# Designing a minibinder against ribonuclease P protein component 1

The target is ribonuclease P protein component 1 from an unclassified Candidatus Bathyarchaeota archaeon, possibly just one domain of it: MTPVTAENINRHELIGLNARVSGGNNKSQKKIKGSIVAETRNTLTLSNGKKEKTVSKGEASFIFNLGGTLVEVKGKTLIGRPEDRVKKKSKRDW

The starting design is a 93-residue minibinder: SLYLLLKRIKKETKKKFKKAKSEKELKKIAKEAAEKLREEFRKRGIDKPVREKFKPGENNYVLFFYAGDRYLMHVLRFKESGNVVGHINLYVD

Modelled complex:
Amino acid sequence: MTPVTAENINRHELIGLNARVSGGNNKSQKKIKGSIVAETRNTLTLSNGKKEKTVSKGEASFIFNLGGTLVEVKGKTLIGRPEDRVKKKSKRDW
Amino acid sequence: SLYLLLKRIKKETKKKFKKAKSEKELKKIAKEAAEKLREEFRKRGIDKPVREKFKPGENNYVLFFYAGDRYLMHVLRFKESGNVVGHINLYVD
């Protein structure tokens, strides 16, 4: 897997990355931060190791901390099945 | 079913990840889990190579499993708390 950067984050695996919610329609979500522990088509789940919070991609922005470099991403750009969003092919063949 | 196999492997791996005392031990657990999954694929006639990817990070360790290029599941351990979570791809059917 290519190292994650500001240029490829929209097409990169997000699980394990550190992030926080930086904006969105739901102001109660602005303090959510942690590691990305799950992803669906429409959501990301962040956890600090004790609590998990699931946030709608389409209604939020996220700041990812990539080894000290902060990258802000509009969640709408992350919508999609993880397999489809990452450039690697995703198909069922068994 | 493949989902039930993955659920069992996930449960076993989470228990071992929780008890591990080092990154070296986590890597060993990852390889063992992948070999177990390969054997189960062979028994079921699934002709796809199992790949594991162990990714150390700043705040966590993540173990991914794939069949060929298809993501199957992951297990994540937090470095500070030692807590372990795991998730199976909703679309593995």

The binder's strands and loops meet a site that includes the target's loop residues M1, E13 and I15, its strand from S35 to A38, the S47 to K50 stretch, and R81 to E83. Every structure here is computed, and each binding outcome is judged from those models, not measured. Each mutant is made from the best design so far, called the baseline, and mutated positions always belong to the binder.

## 1. Positions 1, 53 and 64

Good or bad for binding: S to G at position 1, K to R at position 53 and F to K at position 64? Bad, the prediction says.

Position 1, in a loop, has no steady target contact either way. On the first strand, K53 rests against the target's M1, while R53 only grazes M1 and E13. On the second, K64 keeps the phenylalanine's contacts with the target's E13 and I15 and adds a salt bridge to E13. This mutant alone cannot tell us which mutation costs.

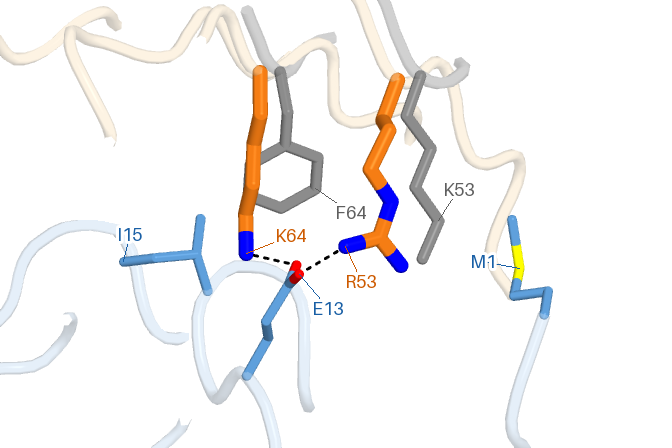
F to K at position 64 and K to R at position 53 beside the target's M1, E13 and I15, with old side chains gray, new ones orange and target residues blue. These views use one predicted model apiece and draw its polar contacts as dashes; the text follows the consensus of the predictions, so the two can differ.

## 2. Position 64

How would you rate F to K at position 64, on its own, for affinity? Negative, by prediction.

The salt bridge to the target's E13 forms again, and the binder's Y66 gains a hydrogen bond to E13. Yet a flexible, charged chain probably covers the target's hydrophobic I15 less well than a flat ring does. Exposed salt bridges often earn little, because both charges must give up water.

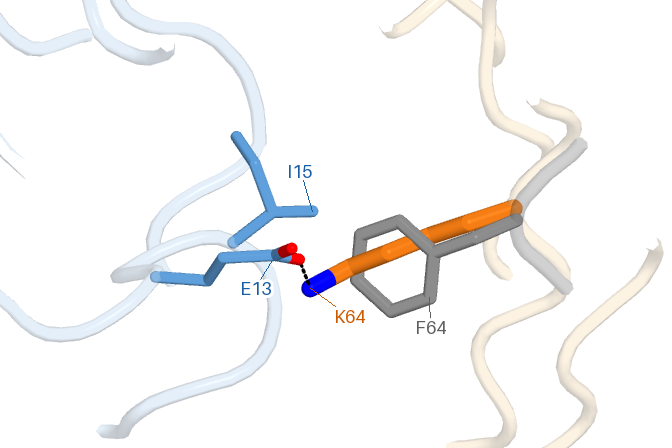
F to K at position 64, with the target's E13 and I15.

## 3. Position 53

What's the verdict on K to R at position 53 alone? Favourable: predicted binding improves, and this mutant becomes the baseline.

Both side chains are long and positive, and both lie against the target's M1. The new contact is elsewhere, between the binder's V62 and the target's I15. The strands may settle a little differently, but the contacts at position 53 do not explain the gain.

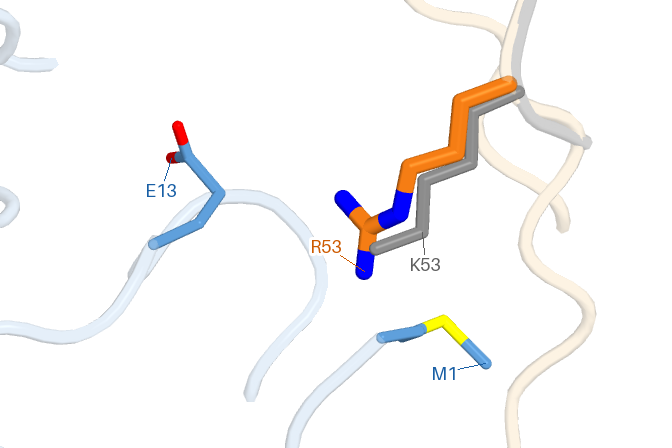
K to R at position 53, with the target's M1 and E13.

## 4. Position 62

Is V to I at position 62 good or bad for binding? Bad, with a large predicted loss.

This second-strand residue touches the target's I15 before and after. However, the binder's N60 stops packing against the target's G16, and its L76 leaves V37, although its Y91 gains a hydrogen bond to the target's R41 backbone. The extra carbon may crowd a snug spot and shift the sheet.

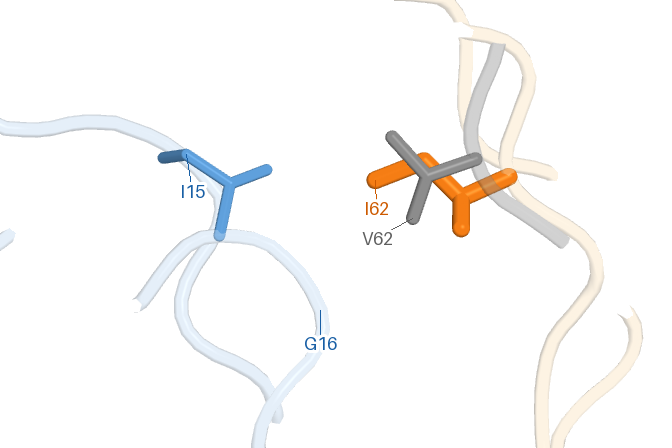
V to I at position 62, with the target's I15 and G16.

## 5. Position 64

With R53 in place, is F to K at position 64 positive, negative or null for affinity? Strongly negative in the model.

The target's E13 now forms salt bridges with the binder's K64 and R53, plus a hydrogen bond with Y66. Meanwhile, the binder's N60 loses its packing on the target's G16. Surrounding E13 with polar partners apparently cannot replace the ring against I15.

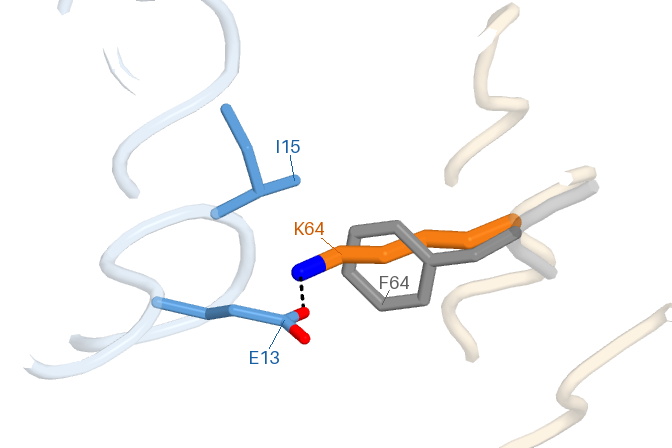
F to K at position 64, with the target's E13 and I15.

## 6. Position 90

What's the verdict on L to I at position 90? Neutral. Predicted binding is about the same, so the baseline stays.

In this loop near the binder's end, leucine only brushes the target's T40, whereas isoleucine sits against it. The neighbouring Y91 also gains a hydrogen bond to the target's R41 backbone. Those added contacts bring no clear benefit here.

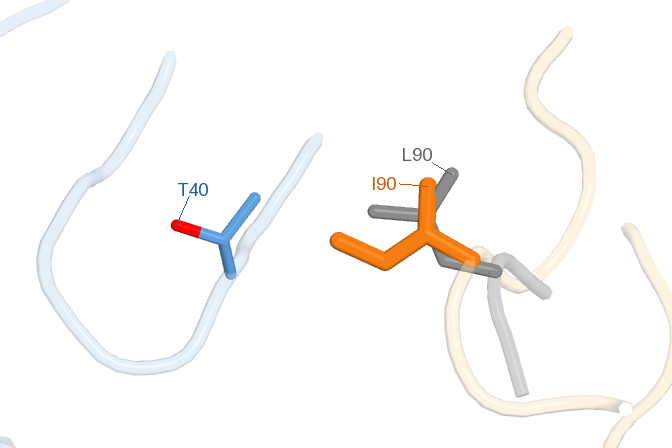
L to I at position 90, with the target's T40.

## 7. Position 83

Good or bad for binding: N to L at position 83? Very bad, as modelled.

The binder's N83, on the fourth strand, hydrogen-bonds to the backbone of the target's G49. Leucine's side chain cannot do that, and the mutant finds no reliable placement on the target. This baseline may depend on the bond, but there are no trustworthy new contacts to check.

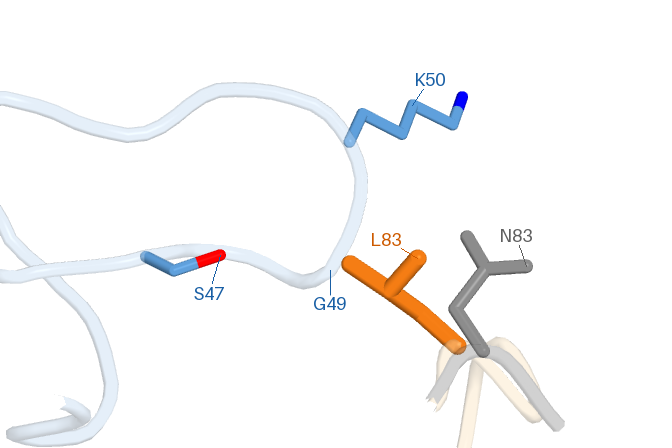
N to L at position 83, superimposed on the baseline's pose, with the target's S47, G49 and K50.

## 8. Positions 64, 76 and 78

How would you rate F to Y at position 64, L to V at position 76 and F to Y at position 78 together? Sharply negative for predicted affinity.

In the baseline, F64 covers the target's E13 and I15. On the third strand, L76 meets the target's V37, and F78 spans S35, V37 and S47 to G49. The mutant has no convincing bound arrangement. Added hydroxyls may be hard to bury, and valine may fall short, but no single mutation can be blamed.

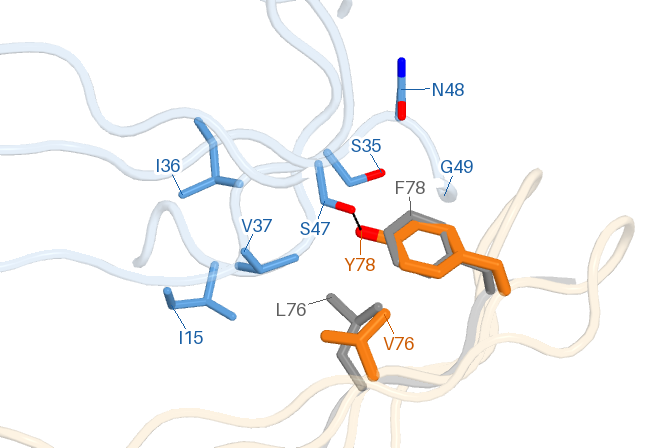
F to Y at position 78 and L to V at position 76, with the target's I15, S35 to V37 and S47 to G49.

## 9. Positions 58, 74 and 90

What's the verdict on E to Q at position 58, H to N at position 74 and L to K at position 90? Favourable: binding is predicted to improve, and all three enter the baseline.

Loop residue 58 trades a faint touch on the target's N18 for one on G67. On the third strand, the smaller N74 preserves histidine's contact with the target's I15 and hydrogen bond to the V37 backbone. K90 lies against the target's T40, which leucine only brushed.

Elsewhere, the binder's Y71 gains packing on I15 and its N83 on G49, while its H87 hydrogen-bonds to the target's E52. The binder's N60, V62 and L76 lose packing. The whole interface seems to adjust, so the credit belongs to the set.

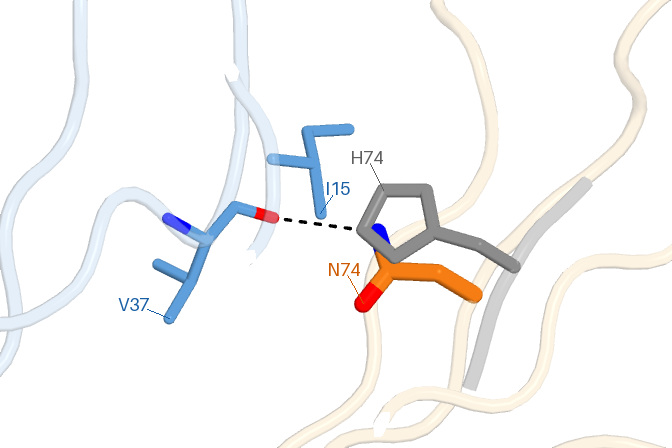
H to N at position 74, with the target's I15 and V37.

## 10. Positions 53, 74 and 90

Good or bad for binding: R to K at position 53, N to H at position 74 and K to L at position 90? Bad, according to the model.

Of the accepted mutations, only Q58 remains, so it seems insufficient alone. Positions 74 and 90 keep their target partners, and K53 meets the target's M1 more fully than R53 now does. Despite some gains elsewhere, the recently acquired contacts of the binder's Y71, N83 and H87 disappear, which may account for the decline.

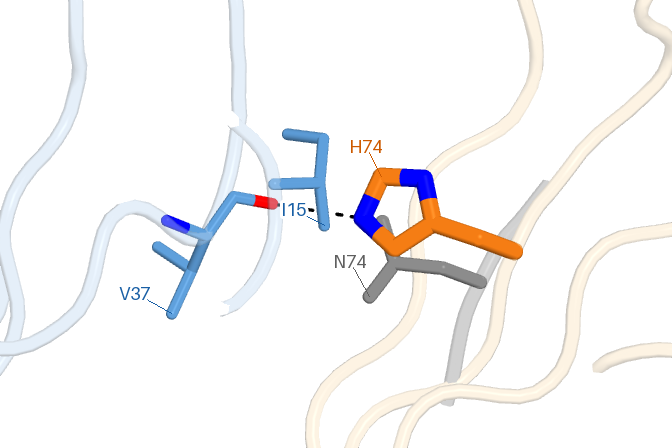
N to H at position 74, with the target's I15 and V37.

## 11. Position 91

Would you rate Y to E at position 91 positive, negative or null? Negative for computed affinity.

From the binder's last loop, Y91 rests on the target's T40, R81 and P82 and hydrogen-bonds to the R41 backbone. Glutamate might seem a match for those arginines, but it scarcely reaches R81. The binder's Y71 and K90 also lose their packing. This patch appears to prefer a broad ring to a negative charge.

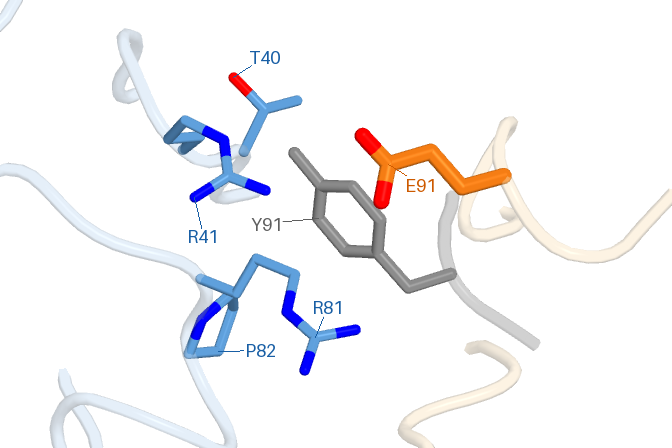
Y to E at position 91, with the target's T40, R41, R81 and P82.

## 12. Position 53

What's the verdict on R to L at position 53? Neutral, with predicted binding essentially unchanged and the baseline retained.

Arginine only grazes the target's M1 in this baseline. Leucine settles against it, as does the binder's K55, while the binder's N83 loses packing on G49. A positive charge at position 53 seems dispensable here.

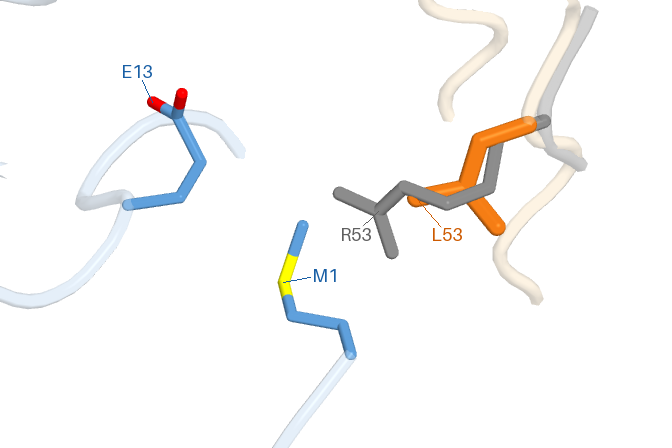
R to L at position 53, with the target's M1 and E13.

## 13. Positions 60, 64 and 85

Are N to Q at position 60, F to K at position 64 and V to Y at position 85 good or bad together? Bad, and the predicted loss is large.

The baseline's N60, on the second strand, hydrogen-bonds to the target's S35 and G16 backbone. F64 covers E13 and I15, and V85, on the fourth strand, meets V37. The mutant cannot be placed with confidence. K64 has already fared poorly alone; a longer amide at 60 and a bulky ring at 85 may add to the trouble, but neither is isolated.

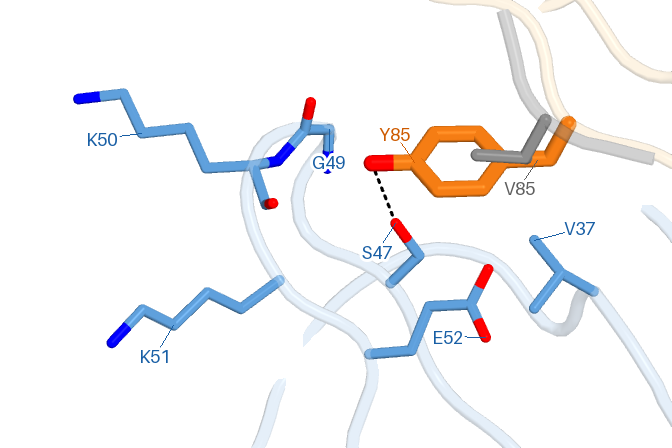
V to Y at position 85, with the target's V37, S47 and G49 to E52.

## 14. Position 53

How does R to F at position 53 rate for affinity? Negative, the model suggests.

Arginine's light touch on the target's M1 gives way to no steady contact. The binder's Y66 gains a hydrogen bond to E13, but its Y71, N83 and K90 lose packing. Since leucine is tolerated, the rigid ring's shape is a likelier cause than the lost charge.

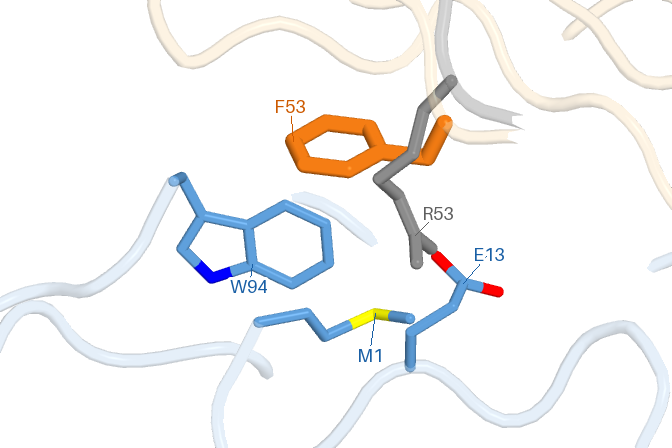
R to F at position 53, with the target's M1, E13 and W94.

## 15. Position 83

What's the verdict on N to L at position 83 in the present baseline? Neutral: predicted binding holds about level, and N83 stays.

Leucine gives up the hydrogen bond to the target's G49 backbone but lies against G49 and K50. The same mutation was very costly in mutant 7. The changes since made at 58, 74 and 90 may leave the binder less reliant on that bond, showing how a mutation's effect can depend on its background.

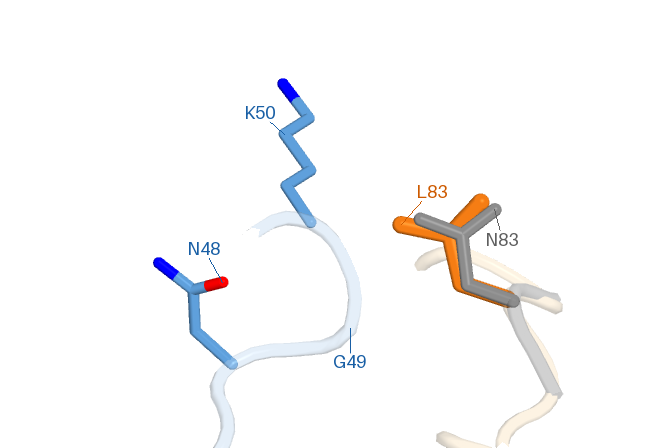
N to L at position 83, with the target's N48, G49 and K50.

## 16. Positions 71, 83 and 91

Good or bad for binding: Y to L at position 71, N to I at position 83 and Y to E at position 91? Bad, by prediction.

On the third strand, L71 drops tyrosine's contact with the target's I15, though its backbone hydrogen-bonds to the target's E83. The binder's I83 touches G49 without a hydrogen bond. E91 now forms a salt bridge with the target's R81 but loses tyrosine's wider contacts. Blame cannot be divided, although the result agrees with E91's showing alone.

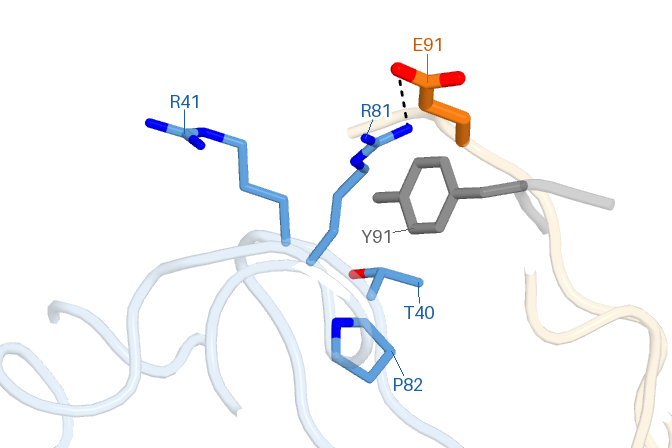
Y to E at position 91, with the target's T40, R41, R81 and P82.

## What this target wants

The best design overall is mutant 9, which carries R53, Q58, N74 and K90: SLYLLLKRIKKETKKKFKKAKSEKELKKIAKEAAEKLREEFRKRGIDKPVRERFKPGQNNYVLFFYAGDRYLMNVLRFKESGNVVGHINKYVD

Its modelled interface is confident, and it is predicted to bind far better than the starting design.

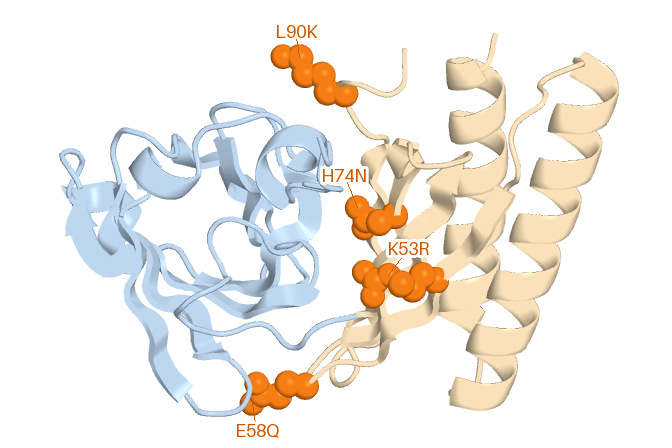
The final complex, with the target pale blue, the binder pale orange and side chains that differ from the start as orange spheres.

The predictions favour aromatic rings at binder positions 64, over the target's E13 and I15, and 91, over T40, R81 and P82. Y71 on I15, F78 on S35 and S47 to G49, and the compact V85 on V37 complete the main packing, though none is tested alone.

The favoured design also holds the target's backbone with short amides: N60 to G16, N74 to V37 and N83 to G49. The binder's N59, H87 and R70 add polar links to the target's N18, E52 and E83, respectively. Q58, N74 and K90 are supported as a group. In that background, the models accept arginine or leucine at 53 and asparagine or leucine at 83.

The predictions argue against enlarging V62 to isoleucine, placing phenylalanine at 53 and, most consistently, trading the rings at 64 or 91 for charges, even when a salt bridge forms.